# Sequence changes in a minibinder against thiamine diphosphokinase

The target is thiamine diphosphokinase from Pseudomonadota.

Target sequence: MSHEDIVISDRPVLMLGGAVTEAALRVVGGLLAEPDLAGAPVVAVDGGARLAISAGLTPQAVIGDFDSLGPDEAAQFDPATLHRITEQETTDFDKALRSVRAPVVLGAGFHGARIDHHLAALSVLARFPDRHCILVGTEDVTCLCPPELAIDLSPGDWLSLFPLAEVQGTSSGLEWPIDGLRFRPDHRIGTSNRVTEGRVRLQMTAPGMLLILPRRALRPLLAALSRSGARWPARAG

Starting binder sequence: MRKRNFKGHTLKQYVIENSYGEKVAVNFALDKDGKGVKLPVVKLKPSELNDESLDKIFDKYVEIFKEFYKKKYGKELEDA

Computed backbone of the complex, before any changes:
């Protein structure tokens, strides 16, 4: 149960969360309209099964403690795809992300109306720094910044760095360089930086920096994460 | 964005921008239980990014779903 992989894919995996809104359905529709993602395996996280049903998708797995997924809804799925994990101290997103091995996980349905659920999803990104996971919203994409990243963006694009822990790093290609700055969630944050020439390079000293980009940057971000050989080690458990 | 209600189904169209900068129309047909049928994605030309063109695209989509419904269930899709 602990570190068992439920889904193993050599392709990006679409992971659907329980924030089942009109906005989430639009995000899923947009991801399915991406040429590279049309046939992506789908994993639903507890109530995210509802989002999968609304989008006409058949998830390869449904993972969680199933406290929000009702029996009638669960009955719509092949029992073999239902994977109950009942740990009380972890969220369903935590359970699902550690159970999926893929080059990248794309999360939709994690941008909910309640800020606490959204914060919890961001916290999970920091708990698994060895995983590439991008949370996709209507306006933005968010991931944990890897140790090194080189990404091709458009001049004038906004780019935000938001620390979840004390982090330092270096940059090139930003209007406001980060070299020599100490970031902390309760002090210095790096929202609304700007891309100057297009090519951006980032280096971080520790895991804990969220990278937030415009939604249109999803493809360049996927390419940059695919090219990066640098990953944080898994956190000791 | 665009919505049409029928007895037993709701059709919805969203216009979104993909990562290539292309505008696409994504259409869903949801039954009374919220169960969706994924329908074809429609790539939009710049000249189609207006209400009149989008209404016409959505209307064509509605007619395609009516034909699908009739073939599957042997009866006409009724207005709500």
């Amino acid at each position: 149960m602990s570190h068992e992989d439920i889904v193993i894919s050599d392709r990006p995996v679409l992971m659907l969360g329980g924030a089942v809104t009109e906005a989430a359905l639009r995000v899923v529709g947009g991801l399915l309209a991406e040429p590279d993602l049309a046939g992506a395996p789908v994993v639903a996280v507890d109530g995210g099964a509802r989002l999968a049903i609304s989008a006409g998708l058949t998830p390869q797995a449904v993972i969680g403690d199933f406290d929000s997924l009702g029996p009638d809804e669960a009955a719509q799925f092949d029992p073999a795809t239902l994977h109950r994990i009942t740990e009380q101290e972890t969220t369903d997103f935590d359970k699902a992300l550690r159970s999926v091995r893929a080059p990248v996980v794309l999360g939709a349905g994690f941008h909910g109306a309640r800020i606490d659920h959204h914060l919890a999803a961001l916290s999970v990104l920091a708990r698994f720094p060895d995983r590439h996971c991008i949370l996709v919203g209507t306006e933005d994409v968010t991931c944990l910044c890897p140790p090194e990243l080189a990404i091709d963006l458009s001049p004038g694009d906004w780019l935000s760095l938001f620390p979840l822990a004390e982090v330092q790093g270096t940059s090139s290609g930003l209007e406001w360089p980060i070299d020599g700055l100490r970031f902390r969630p309760d002090h210095r944050i790096g929202t609304s930086n700007r891309v100057t020439e297009g090519r951006v390079r980032l280096q971080m000293t520790a895991p804990g920096m969220l990278l937030i980009l415009p939604r249109r940057a999803l493809r360049p971000l996927l390419a940059a994460l695919s090219r990066s050989g640098a990953r944080w080690p898994a956190r000791a458990g | 964005m665009r919505k049409r209600n029928f007895k037993g189904h709701t059709l919805k169209q969203y216009v979104i921008e993909n990562s290539y900068g292309e505008k696409v129309a994504v259409n869903f047909a949801l039954d009374k239980d919220g169960k969706g049928v994924k329908l074809p994605v429609v790539k939009l030309k710049p000249s189609e990014l207006n209400d009149e063109s989008l209404d016409k695209i959505f209307d064509k989509y509605v007619e395609i779903f009516k034909e699908f419904y009739k073939k599957k269930y042997g009866k006409e899709l009724e207005d709500a």

All structures and effects on binding are computed predictions rather than measurements.

## 1. Lys12Glu/Phe28Thr

Lys12Glu/Phe28Thr is predicted to destabilize the complex relative to the starting design, which serves as the reference. The changes reverse a charge on binder strand 2 and remove an aromatic ring from strand 3. Neither design can be placed reliably on the target, so contacts cannot explain the result.

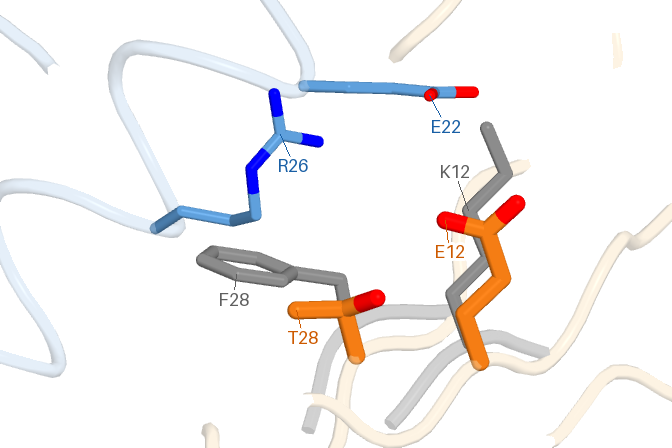
Lys12Glu/Phe28Thr near target Glu22 and Arg26, with the old binder laid onto the new pose, old side chains in gray, new ones in orange and target residues in blue. Each close-up shows one of several predicted models, with close polar atoms joined by dashes; the text counts only contacts that most of the models share.

## 2. Gly36Thr/Lys38Arg

Judged against the reference, the Gly36Thr/Lys38Arg variant has a looser predicted hold on the target. Threonine replaces a flexible glycine in binder strand 4, and arginine preserves the positive charge in the following loop. The binding position remains uncertain, and neither change is kept.

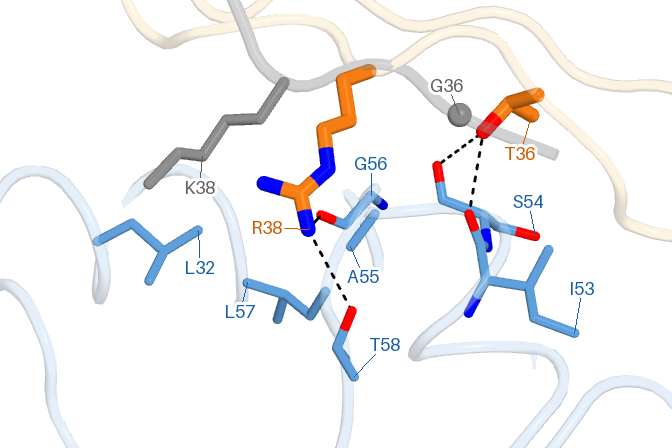
Gly36Thr/Lys38Arg near target Leu32 and the stretch from Ile53 to Thr58.

## 3. Ser19Gln/Tyr20Ile/Val26Thr

With the reference as the baseline, Ser19Gln/Tyr20Ile/Val26Thr lowers predicted affinity. A binder loop gains a longer polar side chain and loses an aromatic one, while strand 3 exchanges a methyl group for a hydroxyl. No dependable interface emerges to account for the decline.

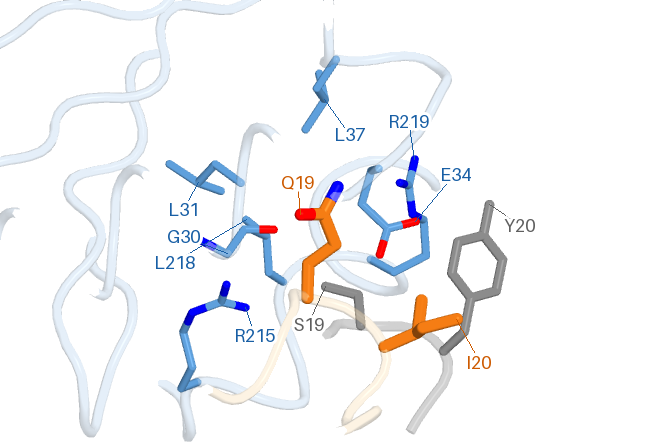
Ser19Gln/Tyr20Ile with target residues including Glu34, Arg215 and Arg219.

## 4. Tyr14Ser/Ile16Leu/Ser19Ala

Tyr14Ser/Ile16Leu/Ser19Ala destabilizes the modelled complex. Binder strand 2 loses a large ring and has an aliphatic side chain reshaped, and loop position 19 loses its hydroxyl. The variant has no well-defined placement from which to infer a cause, and the starting design remains the reference.

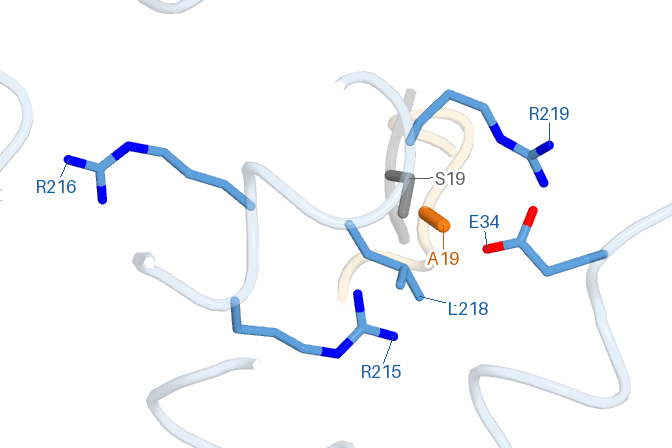
Ser19Ala near target Glu34, Arg215, Arg216, Leu218 and Arg219.

## 5. Val24Phe/Lys38Tyr

The Val24Phe/Lys38Tyr variant is predicted to hold the target far more firmly than the reference does. The binder now adopts a defined position. Its Phe24, on strand 3, rests against target Ala33. Its loop residue Tyr38 lies against target Leu25, Gly29, Ser54 and Ala55, and forms a backbone-to-backbone hydrogen bond with Ser54.

These helical target residues are small or nonpolar, so they plausibly suit broad aromatic rings better than a short valine or a charged lysine. The share due to each change is unresolved, and both are carried into the new reference.

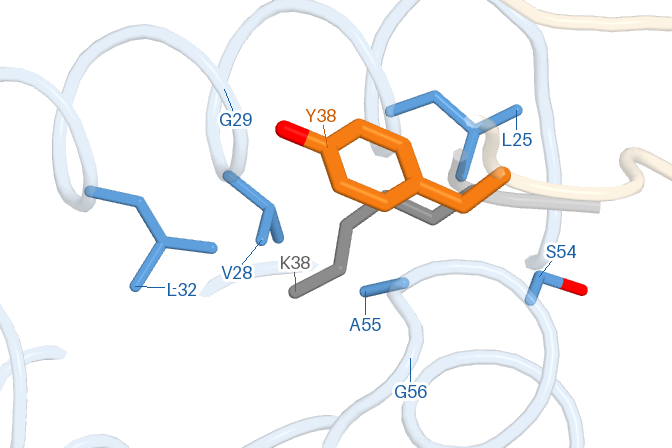
Lys38Tyr near target Leu25, Gly29, Ser54 and Ala55, with the old binder laid onto the new pose.

## 6. Lys12Gln/Ser19Ala/Leu39Ala

Lys12Gln/Ser19Ala/Leu39Ala lowers predicted affinity far below that of the reference. In the reference, binder Lys12 forms a salt bridge with target Glu22, binder Ser19 hydrogen-bonds to target Glu34 through both backbone and side chain, and binder Leu39 only grazes target Ser54.

The variant has no reliable placement and is discarded. Losing both the charge and the hydroxyl that pair with the target's glutamates is a likely cause, although no change is tested alone.

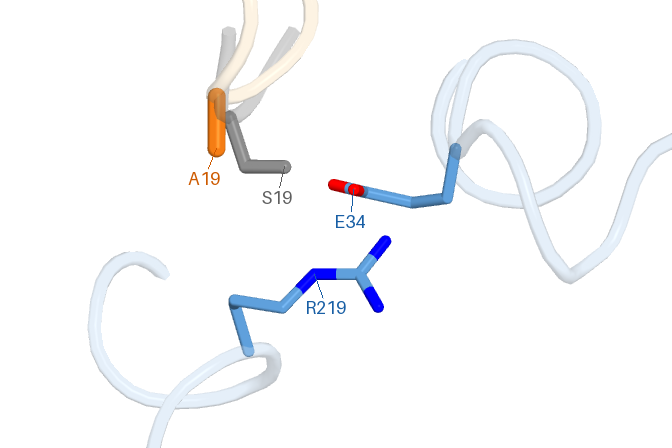
Ser19Ala beside target Glu34 and Arg219.

## 7. Leu30Phe

Leu30Phe is computed to destabilize the complex. Leu30, on binder strand 3, sits against target Glu22, and phenylalanine extends that contact to Thr21 and Leu25. Binder Tyr38, however, loses its own contact with target Leu25. The larger ring may compete for surface that is already well covered, and leucine is retained.

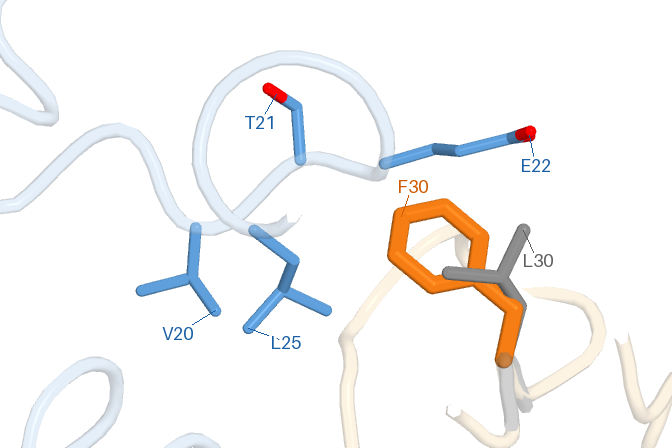
Leu30Phe near target Val20, Thr21, Glu22 and Leu25.

## 8. Ser19Asn/Leu30Ile

Compared with the reference, Ser19Asn/Leu30Ile gives a much looser predicted hold. Binder Ser19 and Leu30 meet target Glu34 and Glu22, respectively, in the reference, whereas the variant cannot be positioned with confidence. Both changes look conservative, but asparagine may misalign the loop's hydrogen bonds, and isoleucine, which branches closer to the backbone, may pack less well. Neither is kept.

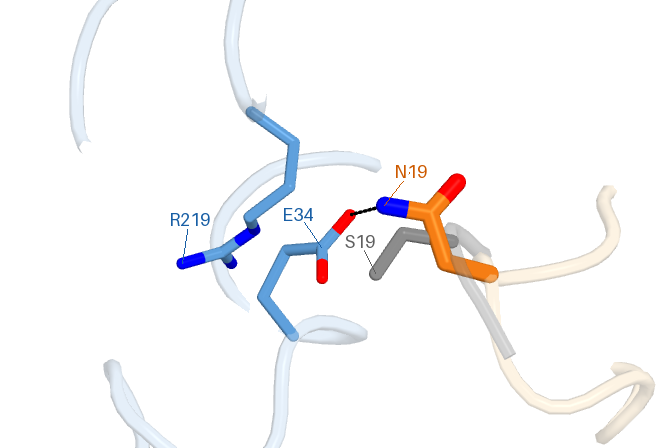
Ser19Asn beside target Glu34 and Arg219.

## 9. Tyr38Arg

Relative to the reference, Tyr38Arg lowers expected affinity. Arginine only brushes target Ser54, giving up the tyrosine's backbone hydrogen bond there and its packing against Leu25, Gly29 and Ala55. New contacts of binder Ser19 with target Arg219 and binder Tyr20 with target Asp36 do not compensate. This largely nonpolar patch appears to prefer a ring to a flexible, charged chain, and tyrosine stays.

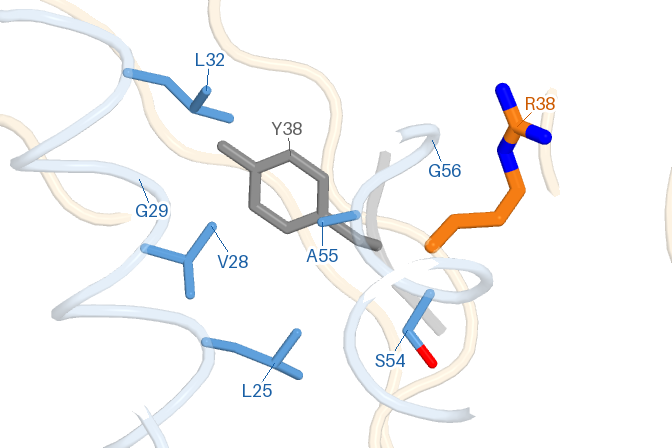
Tyr38Arg with target residues including Leu25, Gly29, Ser54 and Ala55.

## 10. Val26Leu

Val26Leu is predicted to stabilize the complex. Both side chains reach from binder strand 3 to target Gly29, so the contact partner is unchanged. Glycine leaves a shallow hollow on a helix surface, which the longer leucine probably fills more completely. This variant becomes the reference, carrying Leu26 together with Phe24 and Tyr38.

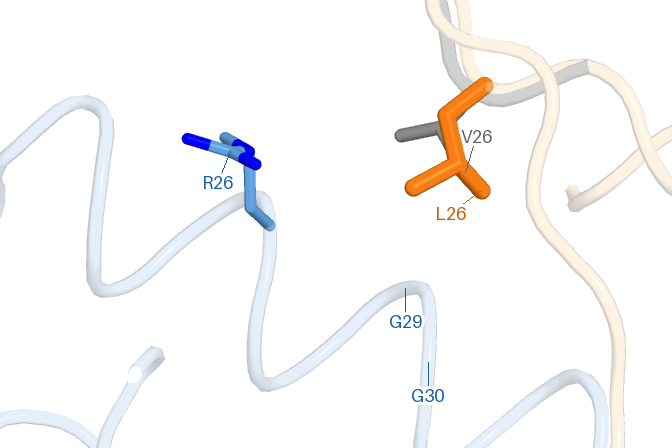
Val26Leu near target Arg26, Gly29 and Gly30.

## 11. Phe24Ile

The Phe24Ile variant's modelled hold on the target is looser than that of the reference. Isoleucine on binder strand 3 still touches target Ala33, so no lost partner explains the decline. A flat ring may cover the small alanine better than a branched aliphatic group does. Phenylalanine is retained.

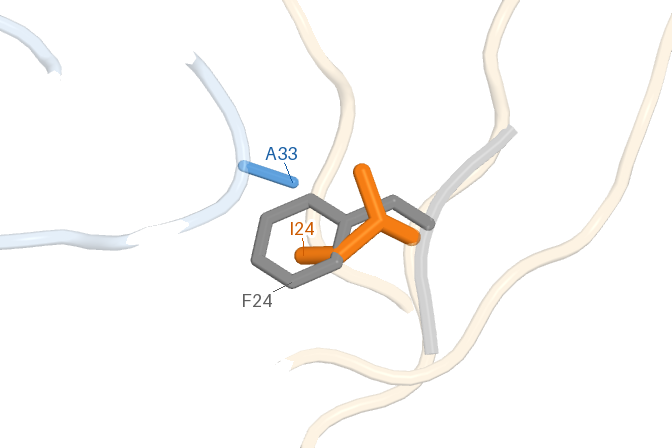
Phe24Ile beside target Ala33.

## 12. Ser19Glu/Gly36Leu

Against the reference baseline, Ser19Glu/Gly36Leu sharply lowers predicted affinity. The reference has hydrogen bonds from binder Ser19 to target Glu34 and from the backbone of binder Gly36 to target Ser54, but the variant has no trustworthy binding position. The new glutamate may repel Glu34, and leucine may fit poorly near Ser54. Their effects cannot be separated, and both are dropped.

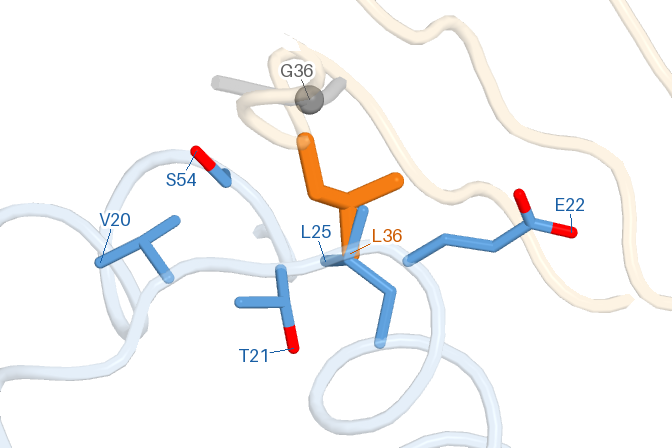
Gly36Leu near target Val20, Thr21, Glu22, Leu25 and Ser54, with the variant laid onto the earlier design's pose.

## 13. Leu26Glu/Leu30Phe

Leu26Glu/Leu30Phe destabilizes the predicted complex. Binder position 26 trades its packing against target Gly29 for a salt bridge with target Arg26, while binder Phe30 contacts target Glu22 as leucine does. An exposed ion pair may not repay the lost packing. However, Leu30Phe is unfavorable alone in variant 7, so the decline cannot be assigned to the glutamate. The reference stands.

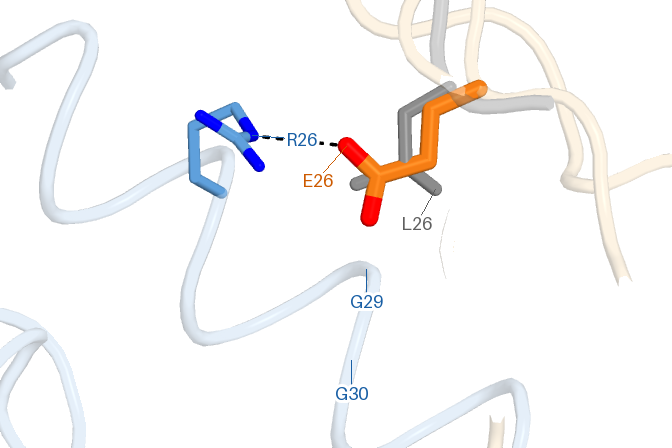
Leu26Glu near target Arg26, Gly29 and Gly30.

## 14. Asn18Lys/Leu26Met/Phe28Tyr

Judged against the reference, Asn18Lys/Leu26Met/Phe28Tyr has a far looser computed hold. In the reference, Asn18 on binder strand 2 touches target Ala33 and hydrogen-bonds to its backbone. On strand 3, binder Leu26 covers target Gly29, and binder Phe28 lies against target Glu22 and Arg26.

The variant loses this defined arrangement and is set aside. Lysine probably cannot reproduce the short amide's hydrogen bond, though the flexible methionine or the added tyrosine hydroxyl may also contribute.

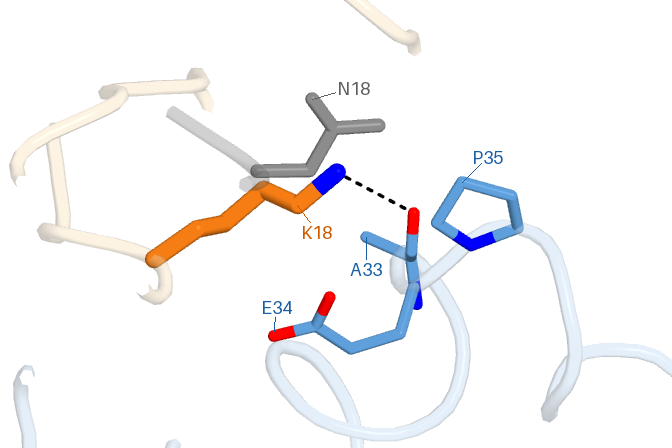
Asn18Lys near target Ala33, Glu34 and Pro35.

## 15. Tyr20Val/Leu30Gln

Tyr20Val/Leu30Gln reduces predicted affinity from the reference level. Binder Tyr20 rests on Pro35 in a target loop, which the shorter valine scarcely reaches. Binder Gln30 keeps the leucine's contact with target Glu22 but is more polar. Aromatic rings generally pack well against proline, so losing the ring is a plausible cause, though it is not isolated. Neither change is kept.

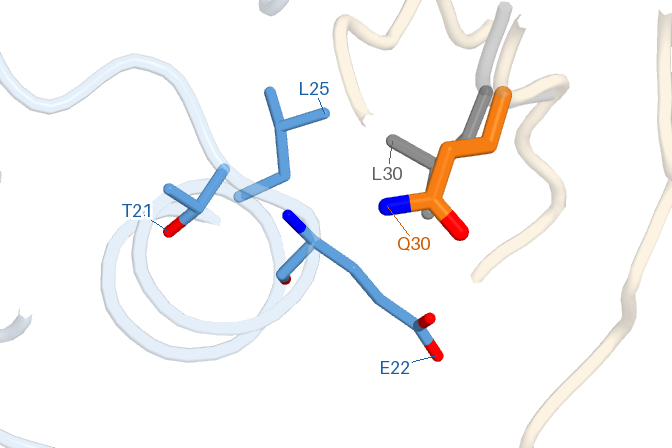
Leu30Gln near target Thr21, Glu22 and Leu25.

## 16. Lys3Glu/Gly36Pro/Tyr61Phe

Lys3Glu/Gly36Pro/Tyr61Phe is expected to destabilize the complex. Binder Pro36 keeps the glycine's backbone hydrogen bond to target Ser54 and adds packing against Val20, Thr21, Leu25 and Ser54. Binder Leu39 takes over from Tyr38 both the contacts with target Leu25 and Ala55 and the backbone hydrogen bond with Ser54.

Binder positions 3, on strand 1, and 61, in the helix, make no persistent target contact before or after the change. The contacts do not clearly explain the decline, and the reference is unchanged.

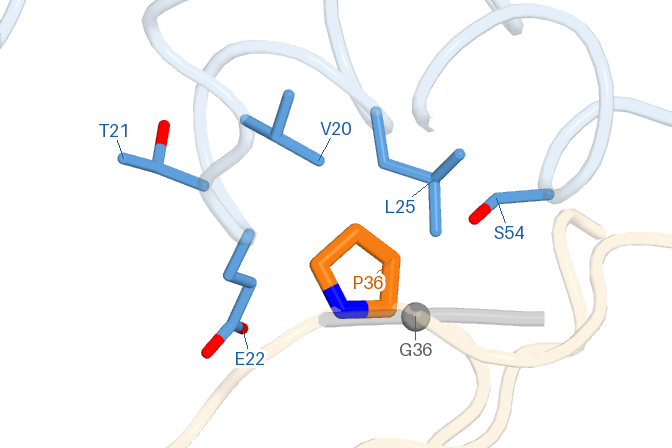
Gly36Pro near target Val20, Thr21, Glu22, Leu25 and Ser54.

## 17. Gly36Pro/Pro40Arg/Ser47Asp

The Gly36Pro/Pro40Arg/Ser47Asp variant has a far firmer predicted hold than the reference. Binder Pro36 lies against target Val20, Thr21, Glu22 and Leu25 and retains the backbone hydrogen bond to Ser54. Binder Leu39 again replaces Tyr38 against target Leu25 and Ala55, but here the backbones of both Tyr38 and Leu39 bond to that of target Ser54. Binder positions 40, on strand 5, and 47, in a loop, have no lasting target contact in either design.

The rigid proline may support this backbone pairing while adding nonpolar surface. Because variant 16 also contains it, the accompanying changes evidently matter, perhaps through binder conformation or overall charge. All three changes are kept.

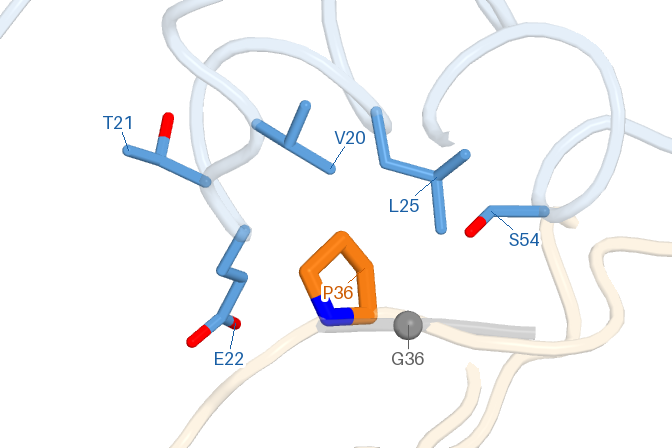
Gly36Pro with target Val20, Thr21, Glu22, Leu25 and Ser54.

## Final design and target preferences

Variant 17 is the best design overall, with predicted binding far stronger than that of the starting design. It carries Val24Phe/Val26Leu/Gly36Pro/Lys38Tyr/Pro40Arg/Ser47Asp.

Final binder sequence: MRKRNFKGHTLKQYVIENSYGEKFALNFALDKDGKPVYLRVVKLKPDELNDESLDKIFDKYVEIFKEFYKKKYGKELEDA

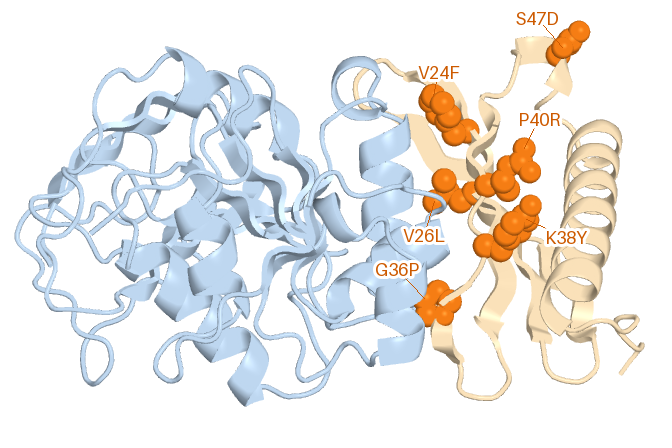
The whole final complex, with the target in pale blue, the binder in pale orange and side chains that differ from the start as orange spheres.

The predictions favor a nonpolar face on binder strand 3, laid along the target helix that runs from Glu22 to Ala33. Single changes support phenylalanine over isoleucine at binder position 24, leucine over valine at 26 and leucine over phenylalanine at 30. Larger side chains thus seem useful opposite the target's small Ala33 and Gly29, but not opposite Glu22. Binder Phe28 completes this face against target Glu22, Leu25 and Arg26, and binder Tyr14 also meets Arg26.

Around that face, the favored design pairs binder Lys12 with target Glu22, the short polar Asn18 and Ser19 with target Ala33 and Glu34, and the aromatic Tyr20 with target Pro35. Every variant that alters these binder residues fares worse, although each includes other changes. Near target Ser54, the predictions favor backbone hydrogen bonds from binder Pro36, Tyr38 and Leu39, with nonpolar packing from the proline and leucine. Proline's advantage is seen only alongside Arg40 and Asp47.

The predictions argue against arginine at binder position 38, against replacing the rings at 20 and 24 with branched aliphatic groups, and against disturbing the partners of the target's glutamates. They also suggest that a new contact is worth having only if it outweighs the packing or hydrogen bonds it displaces.